The target is a DUF4262 domain-containing protein from Burkholderiales.

Target sequence: MARKIGEDISDQKVIDNVSEYGWHCTGIPPEGDLPGFAFTIGLFHSYDHPEFIIFGLPWEVAHEVLHLTVQGLKGGSIRDLSLPTDELLEGYPCVFVQVPETEYHEHVGYCRCYYEGNSFPLYQIVWPSNNGIYPWNADASEAFRSAQPVLGQSGKGV

Starting minibinder: MRTVELWMERLDGYLIYSLDIRDEDDGEEYELYFIFDIDDASERELSPEEFAELLERARRLRR

Co-folded model of the target and the binder:
């Protein structure tokens, strides 16, 4: 269930943004060897859509990609998360990977705080290299693979 | 409080992007320019002149 009153300034901003705009976008900067990432909060509460997380992009680009994802879901151009989409990064078909609940505590603490638990669906948006290589492919460079830790089962068909 | 407007364009294995930043607290407005390498997930800041040249090249390649 969605939290109504924040415990600090960051929590209150999430609550306020979800109330006013339907969702909030949180960015986590890179730290040491850990890549930066961004995720949504409030899509499940406001629109009955999953939340999304994306790794390895600059903050402003990640925010735009997440915004485009929300627009695509609301507009119907993104309907089946088992299918790739190239409308997020033109020419780079992005894939959605369902994130297991066991990964939530490491990455989406503010989202867990907002929902007071793990009762929300979460998908990771995974973008390919210029040659169509995904982080799970054998040809992926170390830098590319490290930029996008894939949190769920990937590379498998349905 | 800051407002940020993003503009972004693909250039082969790169994303080039600009941020138009307005700082509501002191009224300053300025632009920053960047290139992001898709293949190694790295970025660097560009001069306005570098960005303009790359943008022109990207637009020619999009024919």
């Amino acid at each position: 269930m969605a939290r109504k009153i924040g415990e600090d300034i960051s929590d209150q901003k999430v609550i306020d943004n979800v109330s006013e705009y339907g969702w909030h976008c949180t960015g986590i900067p890179p730290e040491g060897d850990l890549p930066g990432f961004a995720f949504t909060i409030g899509l499940f509460h406001s629109y009955d859509h999953p939340e999304f997380i994306i790794f390895g992009l600059p903050w402003e680009v990640a925010h735009e990609v997440l915004h485009l994802t929300v627009q695509g879901l609301k507009g119907g151009s993104i309907r089946d998360l088992s299918l790739p989409t190239d409308e997020l990064l033109e020419g780079y078909p992005c894939v959605f990977v369902q994130v297991p609940e066991t990964e939530y505590h490491e990455h989406v603490g503010y989202c867990r705080c907002y929902y007071e638990g793990n009762s929300f669906p979460l998908y990771q948006i995974v973008w390919p290299s210029n040659n169509g290589i995904y982080p799970w492919n054998a040809d992926a460079s170390e830098a590319f693979r490290s930029a996008q830790p894939v949190l769920g089962q990937s590379g498998k068909g349905v | 409080m800051r407002t940020v407007e993003l503009w972004m364009e693909r250039l082969d294995g790169y994303l080039i992007y600009s941020l138009d930043i307005r700082d509501e607290d002191d009224g300053e407005e300025y632009e920053l320019y960047f290139i992001f390498d898709i293949d190694d997930a790295s970025e660097r800041e560009l001069s306005p002149e570098e960005f303009a040249e790359l943008l022109e090249r990207a637009r020619r390649l999009r024919r």

Every structure and binding outcome here comes from computation, with nothing measured.

The first trial makes two swaps in the binder, D12Q and E43L. Loop residue Asp12 forms a backbone hydrogen bond with the target's Tyr92, and Glu43 rests against the target's Pro58. The pair is predicted to be tolerated, and the starting design remains the template. Gln12 and Leu43 keep those contacts, which probably don't require an acidic side chain, though the binder's Arg10 loses a hydrogen bond to the target's Asn130.

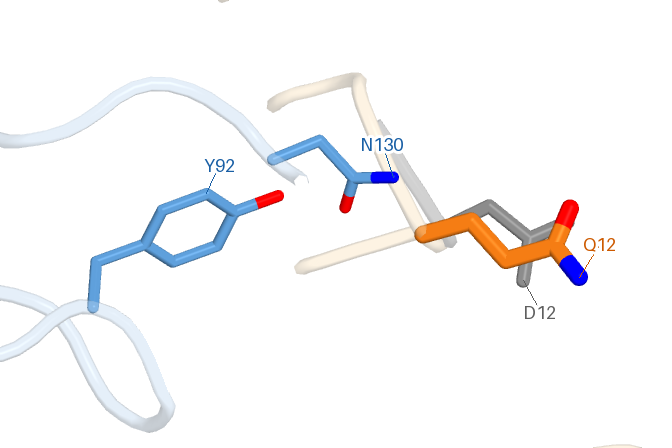
D12Q near target Tyr92 and Asn130, with the old side chain gray, the new one orange and target residues blue. Here and below, any dashes link polar atoms that lie close in one sampled model; a bond that most other predictions lack is treated as absent in the text.

Next come D20S in the second strand and L61R in the helix, where neither original residue has a steady target contact. Predicted affinity hardly moves, so the template stays. The replacements also make no lasting contact, which likely explains the indifference.

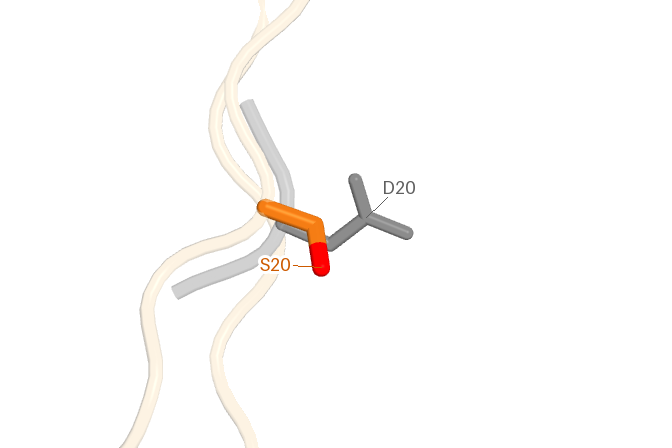
D20S, with no target residue near enough to draw.

L6A and L15I alter neighboring strands. Leu6 lies against the target's Glu60 and Glu64, while Leu15 grazes its Val61, Leu89 and Tyr92. This variant is expected to be a weaker binder and is dropped. It has no reliably modelled placement. Alanine may be too short to cover the glutamates' carbon chains, but Ile15 could also contribute.

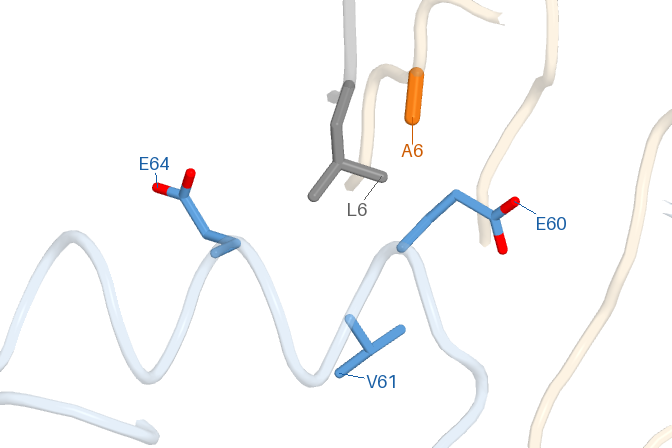
L6A beside target Glu60, Val61 and Glu64.

M8K changes a first-strand methionine that touches the target's Val61. The swap is predicted to be advantageous, and this design becomes the template. Lys8 still meets Val61 and adds a salt bridge to the target's Glu64. A long carbon chain with a positive tip seems to suit this hydrophobic spot beside an acid, even though the binder's Arg10 loses its hydrogen bonds to target Tyr92 and Asn130.

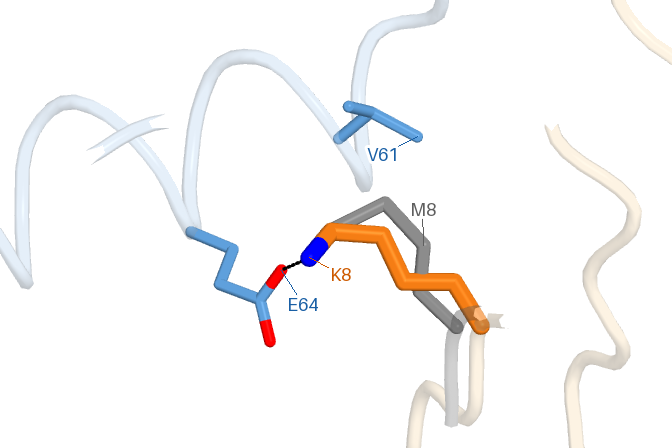
M8K with target Val61 and Glu64.

D39S shortens a loop aspartate that hydrogen-bonds to the backbone of the target's Asn130. Predicted affinity falls, and Asp39 stays. Serine only brushes target Ser129, Ser141 and Phe144, while the binder's Ala41 settles against target Trp127. The likely cost is the lost hydrogen bond, for which a carboxylate offers more reach and a stronger acceptor.

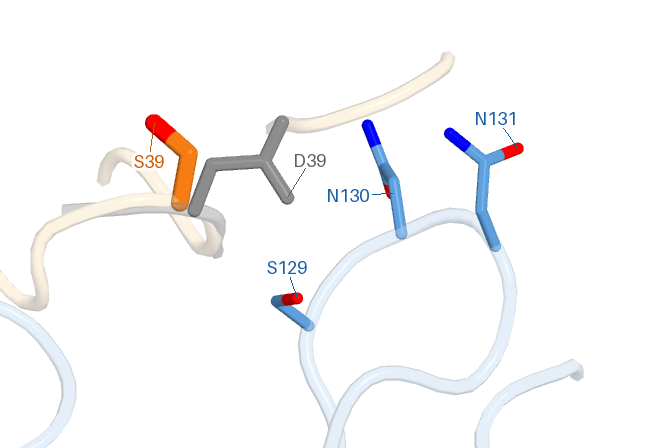
D39S near target Ser129, Asn130 and Asn131.

The next trial combines R10L and L15A. Arg10 leans on the target's Tyr92, and Leu15 lightly touches its Val61 and Leu89. Together they are predicted to be severely damaging and are discarded. With no dependable model of the complex, I can't separate losing arginine's contact with the aromatic ring from trimming the leucine.

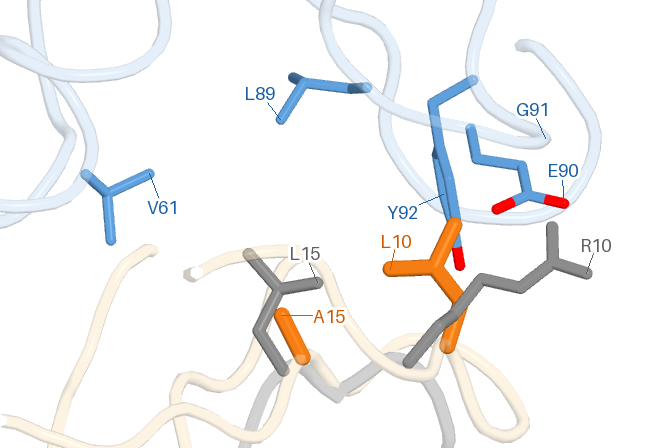
R10L and L15A facing target Val61, Leu89 and Tyr92.

R10N is paired with F36H. Arg10 contacts the target's Tyr92, while Phe36, in the third strand, sits on its Leu57, Pro58 and Trp127. A much weaker binder is expected, so the template holds. The binding arrangement becomes uncertain. Histidine may be too polar for that hydrophobic patch, and asparagine too short for the tyrosine.

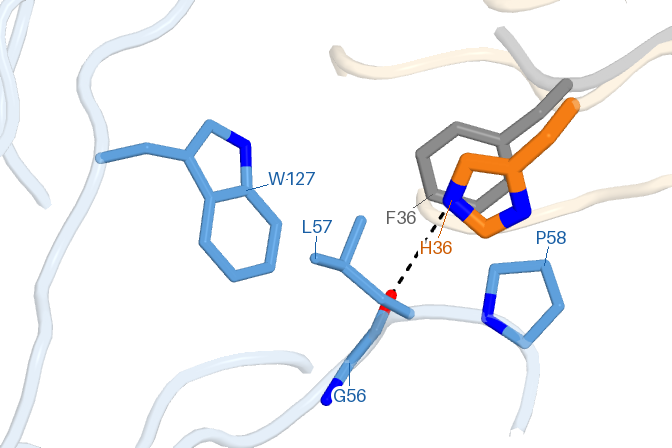
F36H against target Leu57, Pro58 and Trp127.

G13Q and D39F both change loops. Gly13 skims the target's Tyr92 and Asn130, and Asp39 bonds to the Asn130 backbone. Predicted affinity falls steeply, and neither swap is kept. No trustworthy pose emerges. Phenylalanine cannot make aspartate's hydrogen bond, a loss consistent with D39S, and replacing glycine may also strain its loop.

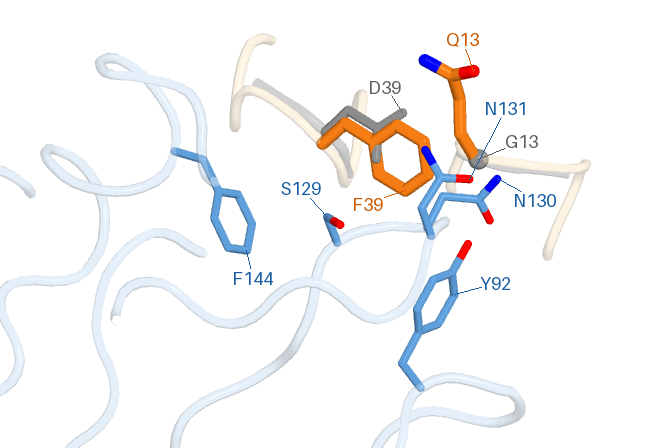
D39F and G13Q laid onto the template's pose, near target Tyr92, Asn130 and Phe144.

R10Q and E43L replace the binder's contacts with target Tyr92 and Pro58, respectively. The combination is predicted to be highly damaging and is set aside. The model cannot place it with confidence. Because E43L appeared harmless in the first trial, suspicion falls on losing Arg10, although the template has changed since then.

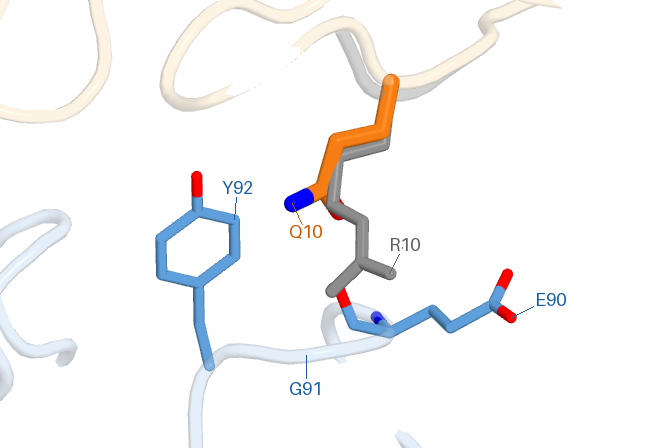
R10Q overlaid on the template's pose, beside target Glu90, Gly91 and Tyr92.

F36I, on its own, replaces the ring that lies across the target's Leu57, Pro58 and Trp127. The result is expected to be a far weaker binder, so Phe36 stays. There is no convincing pose to inspect, but hydrophobicity alone appears insufficient. A branched side chain probably cannot reproduce the broad, flat face that phenylalanine offers proline and tryptophan.

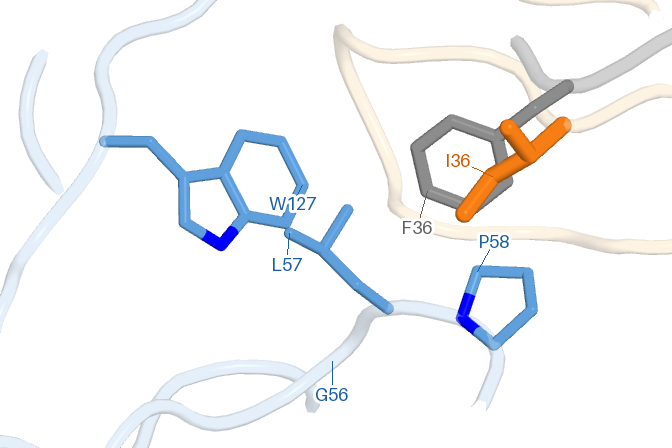
F36I among target Gly56, Leu57, Pro58 and Trp127.

K8W and A41M enlarge two strand residues. Lys8 touches the target's Val61 and pairs with its Glu64, while Ala41 just reaches its Gly56, Trp127 and Ala147. Predicted affinity drops sharply, leaving the template unchanged. Trp8 contacts target Glu64 and Leu89, and Met41 spreads over target Trp127, Ala143, Phe144 and Ala147. The extra packing may not repay the lost salt bridge, or the bulk may disturb the fit.

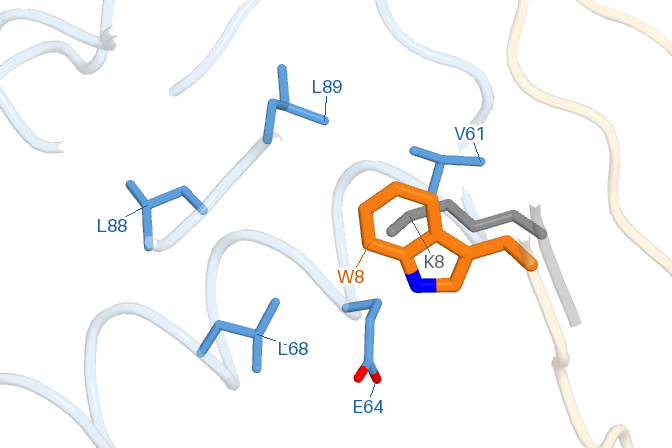
K8W near target Val61, Glu64 and Leu89.

L19A is combined with D39S. Leu19 rests on the target's Glu60, and Asp39 bonds to its Asn130 backbone. These swaps are predicted to be very damaging and are not carried forward. The complex is too uncertain to read. D39S alone cost less, which suggests that shortening Leu19 adds a penalty of its own.

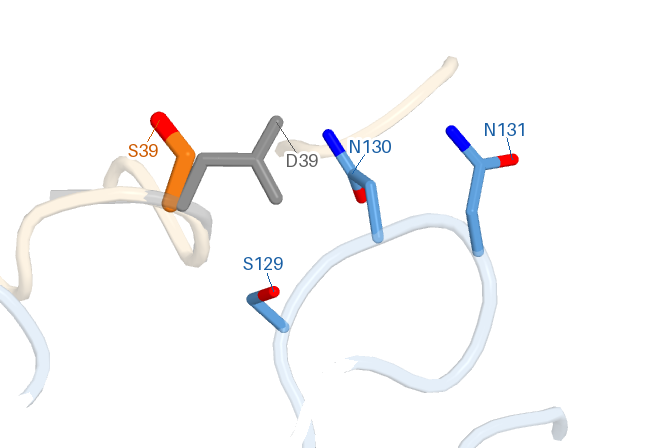
D39S alongside target Ser129, Asn130 and Asn131.

F34Y and I38F come next. Phe34 has no consistent target contact, while loop residue Ile38 sits against the target's Tyr92, Trp127 and Ser129. Predicted affinity rises, and both swaps enter the template. Phe38 contacts Tyr92 and Trp127, while Tyr34 remains unengaged. The binder's Leu15 gains the contact with target Val61 that Lys8 gives up, and its Ala41 meets Trp127. A ring between two aromatics is the plausible benefit, though neither swap is tested alone.

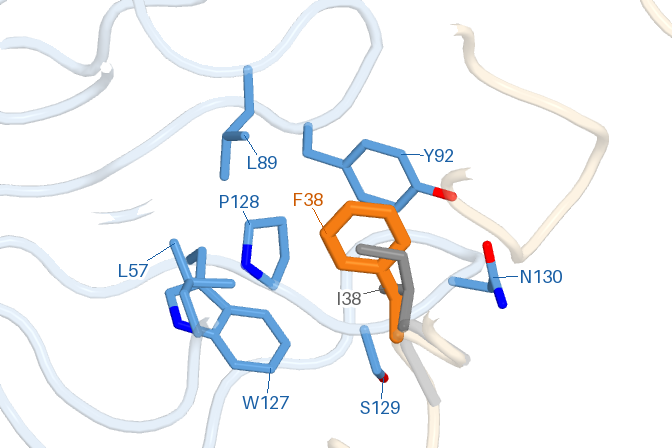
I38F near target Tyr92, Trp127 and Ser129.

R10M and A41L change the residues resting on the target's Tyr92 and Trp127, respectively. This design is expected to be a much weaker binder and is dropped. Met10 reaches target Leu89, Glu90 and Tyr92, and Leu41 reaches target Trp127, Phe144 and Ala147. The binder's Phe38 picks up target Leu89, the backbone bond to Tyr92 passes from Asp12 to Gly13, and Lys8 loses its salt bridge. Either swap might shift the binder enough to break that pairing.

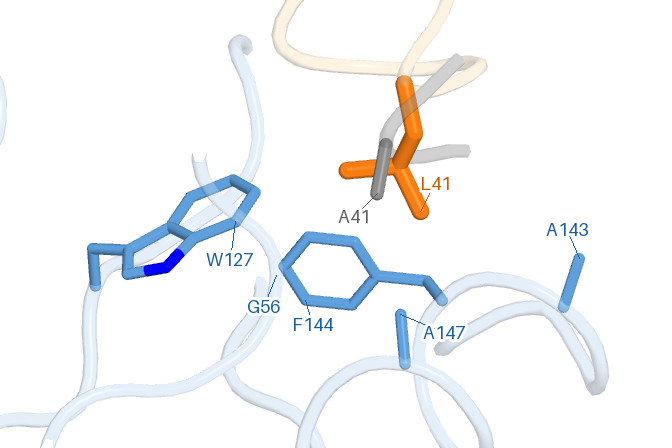
A41L beside target Trp127, Phe144 and Ala147.

L6Y and F36M act on Leu6, which touches the target's Glu60 and Glu64, and Phe36, which covers its Leu57, Pro58 and Trp127. Predicted affinity falls a long way, so the template stands. Yet Met36 keeps the same partners, and Tyr6 adds target Val61 and a hydrogen bond to Glu64. The contacts don't explain the loss, though F36I suggests that the missing ring matters.

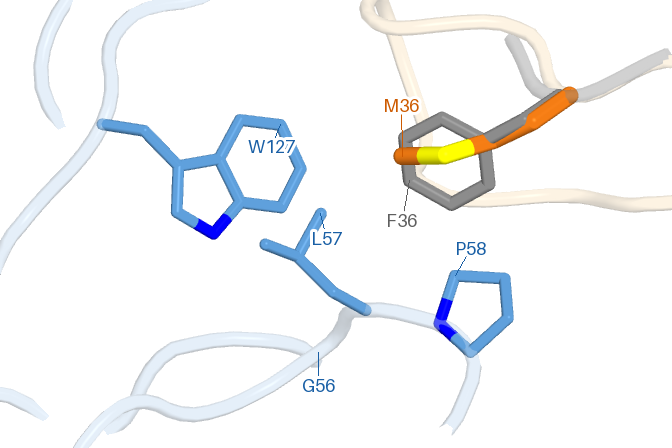
F36M facing target Leu57, Pro58 and Trp127.

R2E and Y17F alter the first two strands. Arg2 has no steady partner, and Tyr17 lies on the target's Pro58 and Val61. The pair is predicted to be advantageous and becomes the template. Glu2 touches the target's Lys4, Phe17 keeps Pro58, and the binder's Leu19, Leu32 and Tyr34 now meet the target's Arg3. Asp12 loses its backbone bond to target Tyr92. Reversing the charge may favor the target's basic N-terminus, and removing the hydroxyl may suit the proline, but the credit can't be divided.

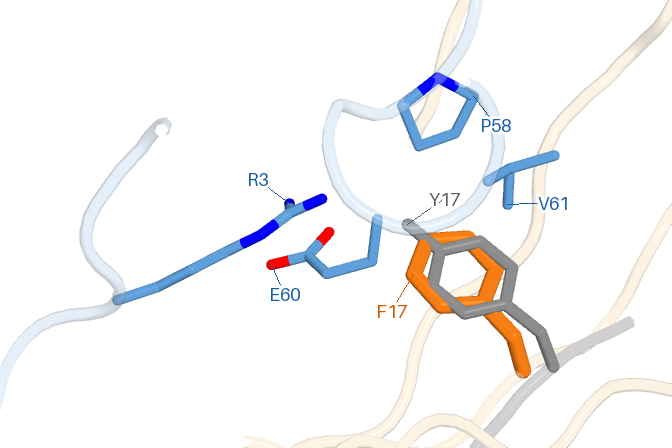
Y17F near target Arg3, Pro58, Glu60 and Val61.

That design is the overall best, carrying R2E, M8K, Y17F, F34Y and I38F. It is expected to be a far stronger binder than the start, and its interface is confidently modelled.

Final sequence: METVELWKERLDGYLIFSLDIRDEDDGEEYELYYIFDFDDASERELSPEEFAELLERARRLRR

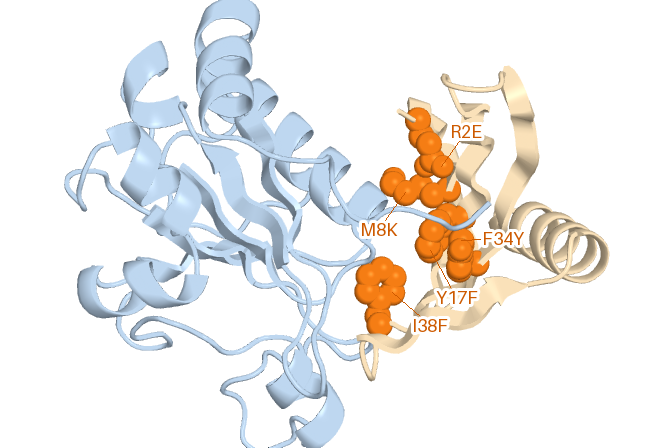
The final complex, with the target pale blue, the binder pale orange and the changed side chains as orange spheres.

For this target, the predictions favor an aromatic center: binder Phe36 on target Leu57, Pro58 and Trp127, with Phe38 against Tyr92 and Trp127, and Phe17 on Pro58. The clearest single-swap evidence supports Phe36, Lys8 paired with target Glu64, and Asp39 bonded to target Asn130. Paired swaps also argue for the long, positive Arg10 on target Tyr92, and for leucines at binder positions 6, 15 and 19 along target Glu60, Val61 and Glu64. At the target's N-terminus, the best model places binder Glu2 by Lys4, Glu43 in a salt bridge with Arg3, and Asp23 and Tyr30 against Met1.

The predictions discourage replacing the binder's Phe36 or Arg10, removing the carboxylate at 39, or shortening the interface leucines. Enlarging Ala41 also looks risky, although it is only tried alongside other swaps. Binder positions 12, 20 and 61 appear more forgiving. Extra contacts alone are a poor guide, since several variants touch more of the target while their predicted affinity falls.